# Interface edits in a minibinder against MraZ

A tryptophan on a strand stands out in an arginine-rich site on MraZ, a transcriptional regulator from Alphaproteobacteria. The design modelled against this site is a helical minibinder of 87 residues. All structures and outcomes here are computed predictions, with no affinity measurements behind them.

Target sequence: MSMFLGTHQNRFDAKGRVSIPASFRAALKSQAQPGDPLVILRPSHLHPCIEGWTVGAFASLATPLDEYDPFSEDHEDLAASLYADAYPLDSDKEGRIILPENLRTHAALTDEVSFMGLGRTFQIWNPEAAAERRQAARSRARTLATSRRPASAPAAGNTAGAAE

Starting binder: SNYSIEELKEMAADLQVANYFIIEEADEKDADELEILLAAFEAYAEVVSLLLKKTKDKAERKQIKENKEDLQIVQVEKLNAIVKANQ

Folding the sequences together gives this model.
């Protein structure tokens, strides 16, 4: 399976290395070609977290670049935007990576990290921040589920799936 | 109301993460989880629809659609497991 799923918490060792979860390493390696770095990491511009990408998925961001004139200003601008903060990384034999300092600062990491799978990509979070998002997510979903009922039939429960 | 493309991107990213957490934490023996899962995905799907209306770049559109497809696979699997556990 080539998807990143679930939440996994790991600790930095004394040398500042952290293990990528075994299932995430398997997904990365299953998609790797010879000579590829294991993973590409970059800071999220939307959240205080690190984005994790396979090389193939990251390269797909450049597909429109192949459709541009390679000497146009648009091609140069798009390429600079896509690659500017990306770190291609390899792991050691035991699946550990060294996170660059600016990524650790961006995500406010201390001694532990939370890896969170999002299908084709994953994220690395400060564990306390991830826990807060988890708690808020359930509360928002419960509120949304409740608000779907007032405009439909009274007292009808949502038993089979679709909102009614 | 009328959201900017940047607001929609942030909303979609938030809802994507929220949906994965809700799916991961759902108690399969609790049928009430079905309503929560459905509402969370519906909110995400609505934002994705609005975002796609404002997104013209082919690679961005592909990534947005793929993110939704990946989540939907995982969400449907969890919904089916909850239904089966409560039969």

In the starting model, binder helix 1 lies across target Met116 and Leu118 and the target helix that carries Arg133, Arg134 and Arg138. Binder helix 2 follows that helix toward Arg148 and Arg149, while helix 3 reaches target Trp53, Pro64 and the Arg120 loop. Each mutant is compared with the incumbent, the best design so far, and all edits are to the binder.

## Helices 1 and 3 at target Arg134, Pro64 and Met116

The K9N/E25L mutant ranks lower than the starting design. Binder residue 9 only grazes target Leu46, as either lysine or asparagine. Binder Leu25 still rests against target Arg134 but cannot form the salt bridge that Glu25 makes, and binder Glu35 also loses its bridge to target Arg149. The missing charge at position 25 is a plausible cause, although the two edits are not separated.

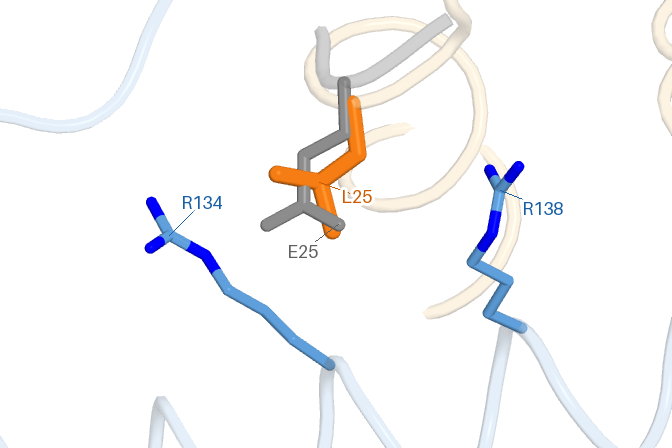
E25L is shown with the old side chain in gray, the new one in orange, and target Arg134 and Arg138 in blue. The close-ups each come from a single predicted structure, whose polar contacts are dashed; the text follows the consensus of the predictions, so the two can differ.

With K62Q, predicted affinity decreases. Binder Lys62 brushes target Ser60, whereas Gln62 has no lasting partner, and binder Asp70 no longer lies against target Gly119. These small changes do not clearly explain the decline.

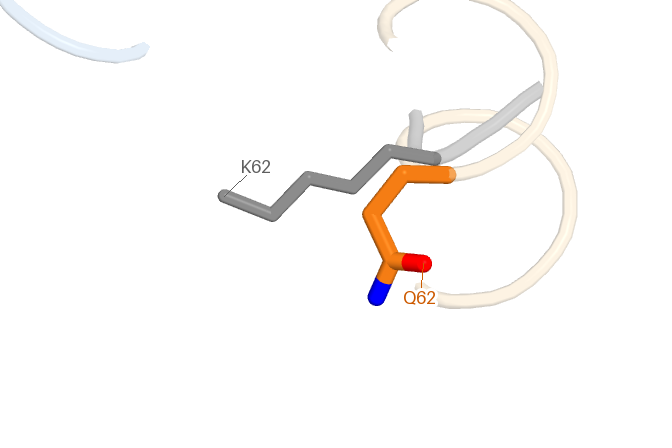
K62Q is shown with the old binder laid onto the new pose and no target residue near enough to draw.

A59I is predicted to diminish binding sharply. Binder Ala59 sits against target Pro64, and the mutant cannot be placed reliably on the target. A bulky, branched side chain may not fit where a methyl group does, but there are no dependable new contacts to confirm this.

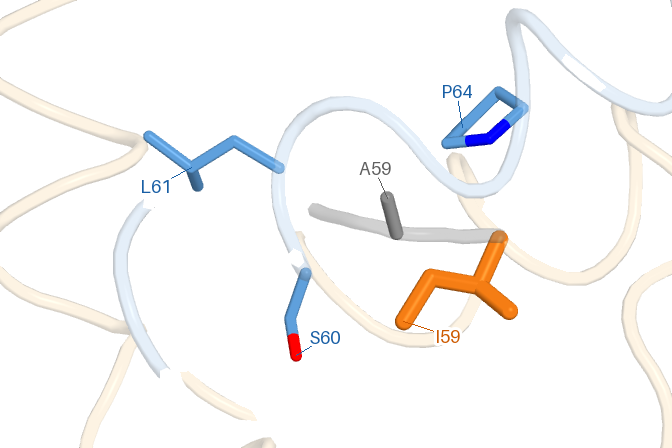
A59I is laid onto the earlier design's pose beside target Ser60, Leu61 and Pro64.

V17D/L34Y ranks far lower, so the starting design remains the incumbent. Binder Val17 nestles among target Met116, Leu118 and Arg133, while binder Leu34 makes no persistent target contact. The mutant yields no trustworthy binding geometry. Burying a carboxylate against nonpolar side chains is probably costly, though Tyr34 could also disturb the binder's own fold.

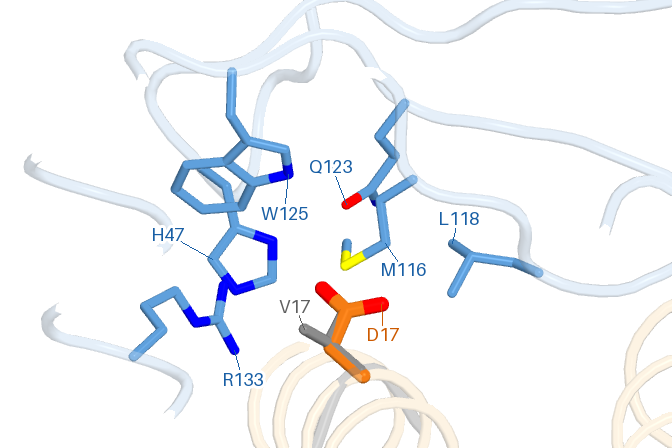
V17D is laid onto the earlier design's pose among target His47, Met116, Leu118, Gln123, Trp125 and Arg133.

V17Y/E35H leaves predicted affinity about the same and is not kept. Binder Tyr17 retains target Met116 and Arg133 but exchanges Leu118 for Arg134. Binder His35 touches target Ala145 in place of the salt bridge to Arg149. Gains and losses elsewhere may offset each other: binder Glu46 pairs with target Arg148, for example, while binder Phe21 leaves target Met116 and Arg133. Position 17 appears able to accept a large uncharged side chain.

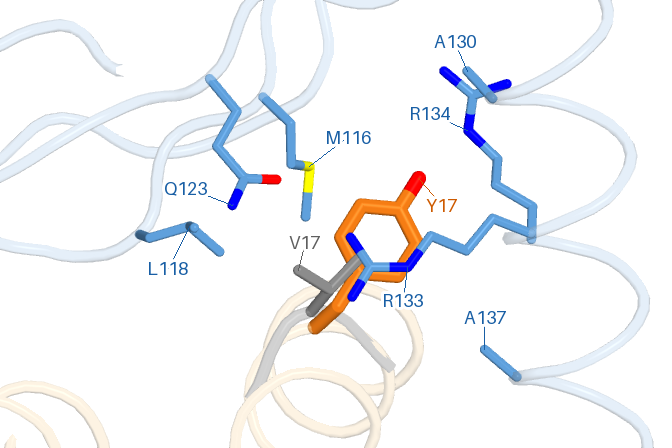
V17Y is shown with target Met116, Leu118, Gln123, Ala130, Arg133, Arg134 and Ala137.

## Helix 2 at target Ala141 and Arg148

A40V is predicted to boost binding, and this mutant becomes the incumbent. Binder Ala40 scarcely reaches target Ala141, whereas Val40 packs against it, and binder Phe21 gains contact with target Ala137. The small target alanines leave room on this face of the helix, and valine's extra methyl groups probably fill some of it.

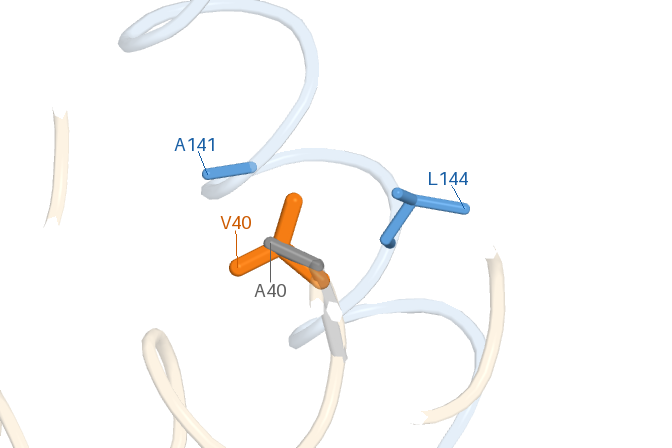
A40V is shown with target Ala141 and Leu144.

Adding E42D makes no appreciable difference to the ranking, and the edit is not carried forward. The shorter binder Asp42 keeps the salt bridge to target Arg148 but gives up the packing that Glu42 provides. Binder Gln16 also loses touch with target Leu118. Either acid seems adequate here.

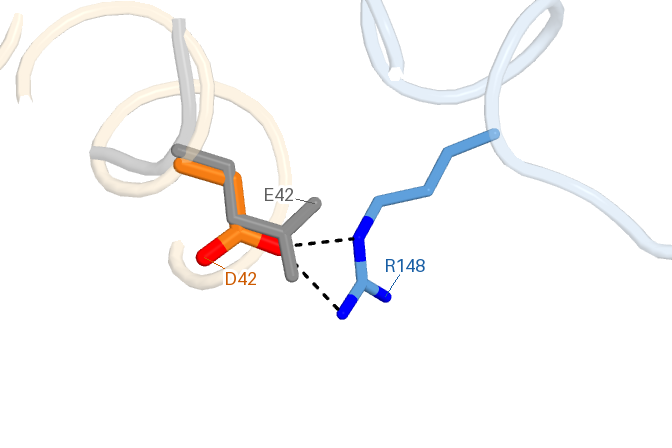
E42D is shown with target Arg148.

## Helices 3 and 1 at target Arg120 and Arg134

With K9E/E66L, the modelled interaction gets stronger, and both edits join A40V in the incumbent. Binder Glu9, like the lysine before it, only skims target Leu46. Binder Leu66 gives up the Glu66 salt bridge to target Arg120 but still lies against that residue. Binder Asp70 now packs against Arg120 too, and binder Glu10 gains a hydrogen bond to target His47, while binder Glu35 and Ile36 lose contact with target Arg149 and Ala141, respectively.

Leucine may suit the aliphatic stem of the arginine, and replacing a lysine with glutamate may suit the positively charged site. Neither edit is tested alone, so neither can take the credit.

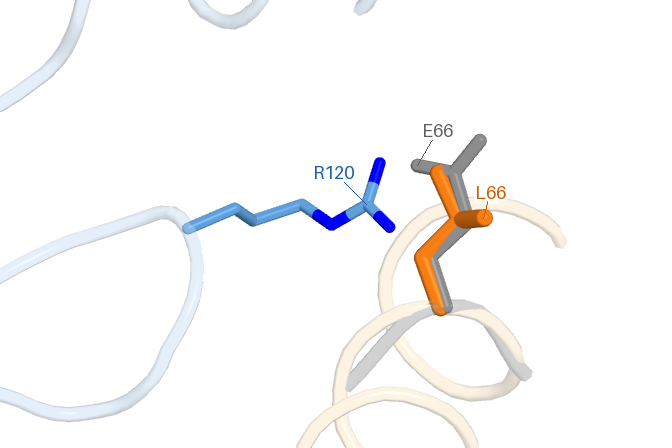
E66L is shown with target Arg120.

Predicted affinity decreases steeply for K62Q/D70A. Binder residue 62 has no stable target contact before or after. Binder Asp70, by contrast, fits against target Met3, Gly119 and Arg120, with a hydrogen bond to the Arg120 backbone and a salt bridge to its side chain. Ala70 keeps only the packing on Arg120. Binder Asn67 gains a hydrogen bond to that arginine, and binder Asp14 loses one to target His47. The contacts point to D70A, though this pair alone cannot establish the cause.

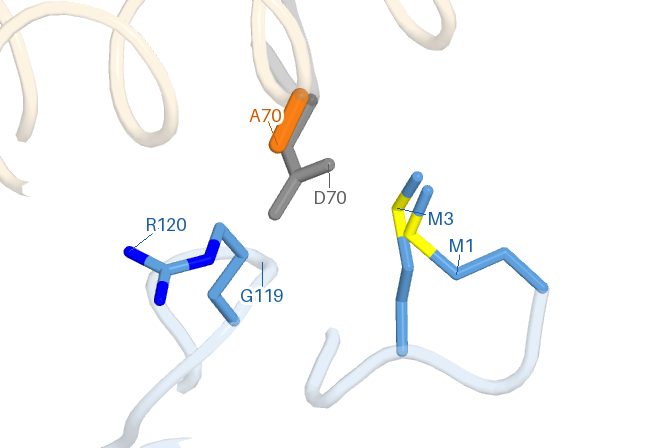
D70A is shown with target Met1, Met3, Gly119 and Arg120.

E25Y/E42D ranks far below the incumbent. By this stage, binder Glu25 forms salt bridges with target Arg134 and Arg138, whereas Tyr25 merely leans on Arg134. The bridge from binder Glu24 to Arg134 disappears as well. Binder Asp42 pairs with target Arg148, which Glu42 hardly reaches in this incumbent. Because E42D alone is neutral in the earlier background, replacing the acid at position 25 is the likelier cause.

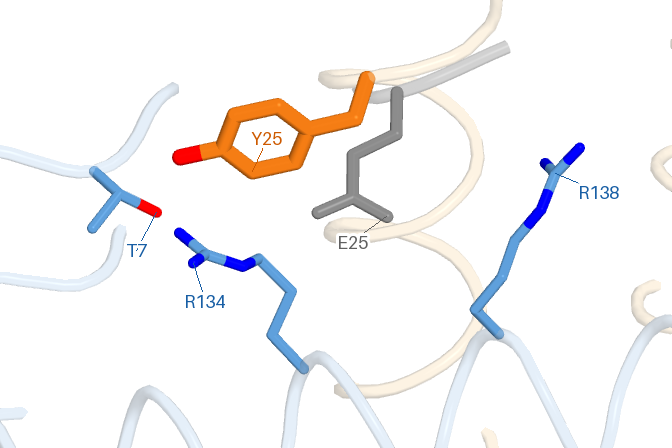
E25Y is shown with target Thr7, Arg134 and Arg138.

## The interface near target Ser60 and His47

K62Q alone, made on the current incumbent, ranks about level with it and is not retained. Neither lysine nor glutamine at this binder position holds a target contact. The same edit lowers the rank of the starting design, so its effect appears to depend on the surrounding sequence.

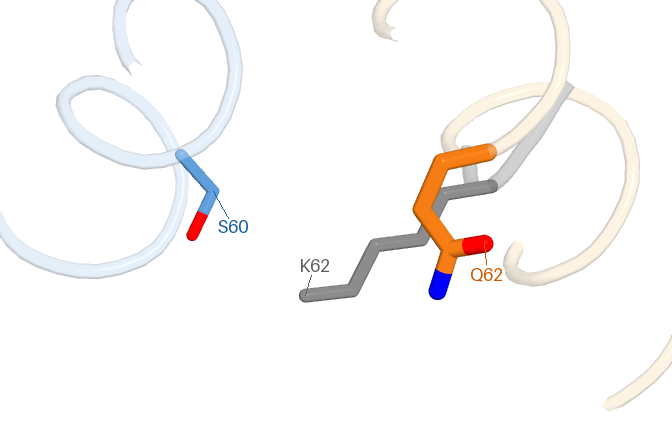
K62Q is shown with target Ser60.

For A13S/K62Q, the modelled interaction is essentially unchanged, and the incumbent stays. Binder Ala13 lightly touches target Leu46, His47 and Arg133, while Ser13 forms a hydrogen bond to His47. Binder Gln62 remains unengaged, and binder Glu9 settles against target Leu46. Binder Glu10 loses its own bond to His47, so the serine may simply trade one polar contact for another.

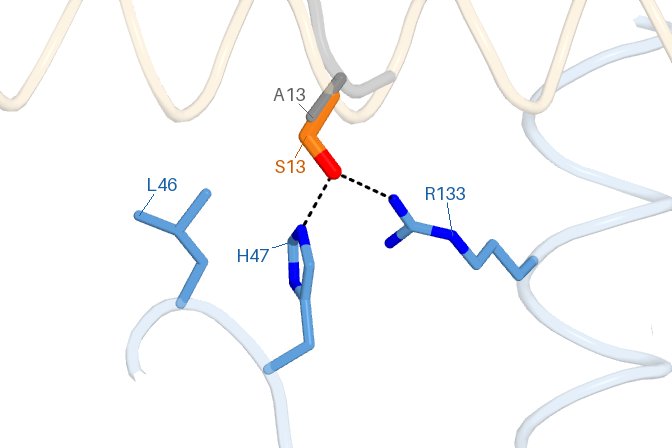
A13S is shown with target Leu46, His47 and Arg133.

## The target strand and loop from Met116 to Arg120

D70A by itself makes the modelled interaction much weaker. Binder Ala70 again touches target Arg120 but lacks the aspartate's salt bridge, backbone hydrogen bond and contacts with target Met3 and Gly119. This edit is therefore enough to account for the large decline of K62Q/D70A. A short carboxylate probably suits this loop because it can engage both the backbone and the positive side chain.

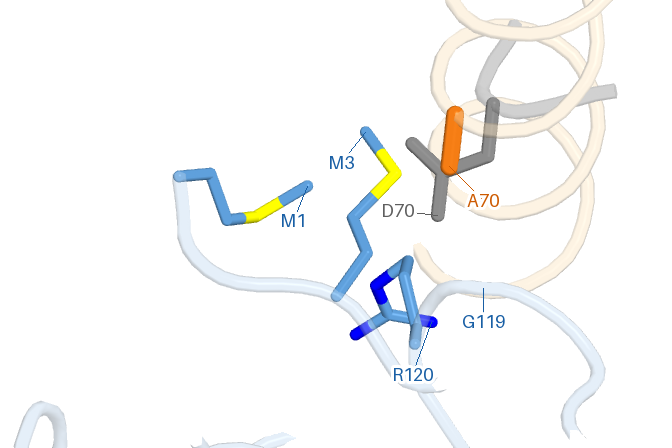
D70A is shown beside target Met1, Met3, Gly119 and Arg120.

Y20Q/E25Q is predicted to diminish binding greatly. In the incumbent, binder Tyr20 lies on target Leu118 and hydrogen-bonds to the backbone of Leu118 and Gly119. In the mutant, the binder shifts position, and Gln20 meets target Ala141 and Ala145 instead. Binder Gln25 loses target Arg134 and Arg138 without finding another partner. Binder Val17 leaves Leu118, and binder Glu10 and Asp14 release target His47. Both original side chains plausibly hold helix 1 in register, but their contributions are not separated.

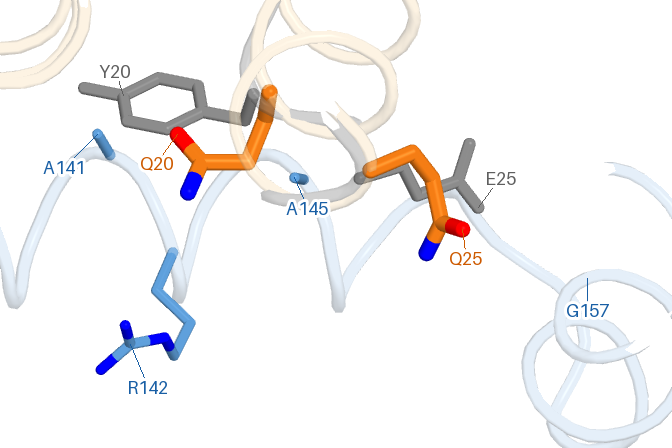
Y20Q/E25Q is shown with the old binder laid onto the new pose, beside target Ala141, Arg142, Ala145 and Gly157.

Predicted affinity holds roughly steady with V17L/Q63R, and neither edit is adopted. Binder Leu17 contacts target Trp125 instead of Met116, Leu118 and Arg133. Binder Arg63 keeps the glutamine's contact with target Trp53 and also reaches Leu61. Target Arg138 switches its salt bridge from binder Glu25 to Glu33, which suggests an interface that rearranges without net gain.

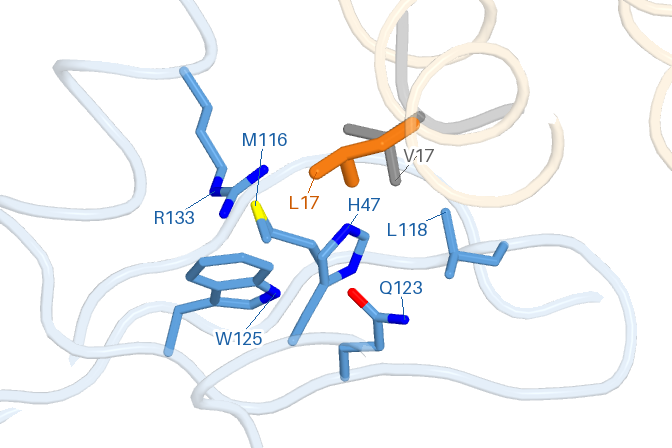
V17L is shown with target His47, Met116, Leu118, Gln123, Trp125 and Arg133.

## The whole interface

The best design overall is K9E/A40V/E66L. It ranks far higher than the starting binder, and its interface is predicted with confidence.

Final binder: SNYSIEELEEMAADLQVANYFIIEEADEKDADELEILLAVFEAYAEVVSLLLKKTKDKAERKQIKLNKEDLQIVQVEKLNAIVKANQ

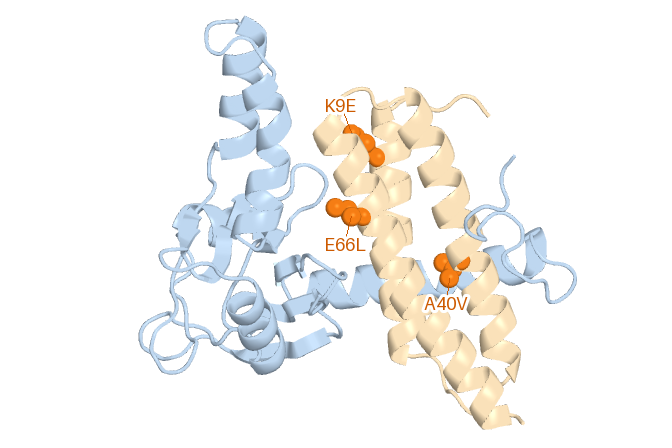
The final complex is shown with the target in pale blue, the binder in pale orange, and side chains that differ from the start as orange spheres.

The predictions favor a binder that meets the target's arginines with well-placed acids and covers the nonpolar surface between them. Binder Asp70, at the target Arg120 loop, has the most direct support. Binder Glu25, facing target Arg134 and Arg138, and binder Tyr20, on the target Leu118 backbone, also appear important, although that evidence comes from paired edits.

For packing, the models favor valine at binder position 40, a small alanine at 59, and an uncharged side chain at 17, where valine, leucine and tyrosine all appear in designs of comparable rank. Not every salt bridge is needed, since binder Leu66 against target Arg120 is favored when combined with Glu9. The predictions argue against removing the acids at binder positions 25 and 70 or placing isoleucine at 59, and, less certainly, against burying a charge at 17 or giving up Tyr20.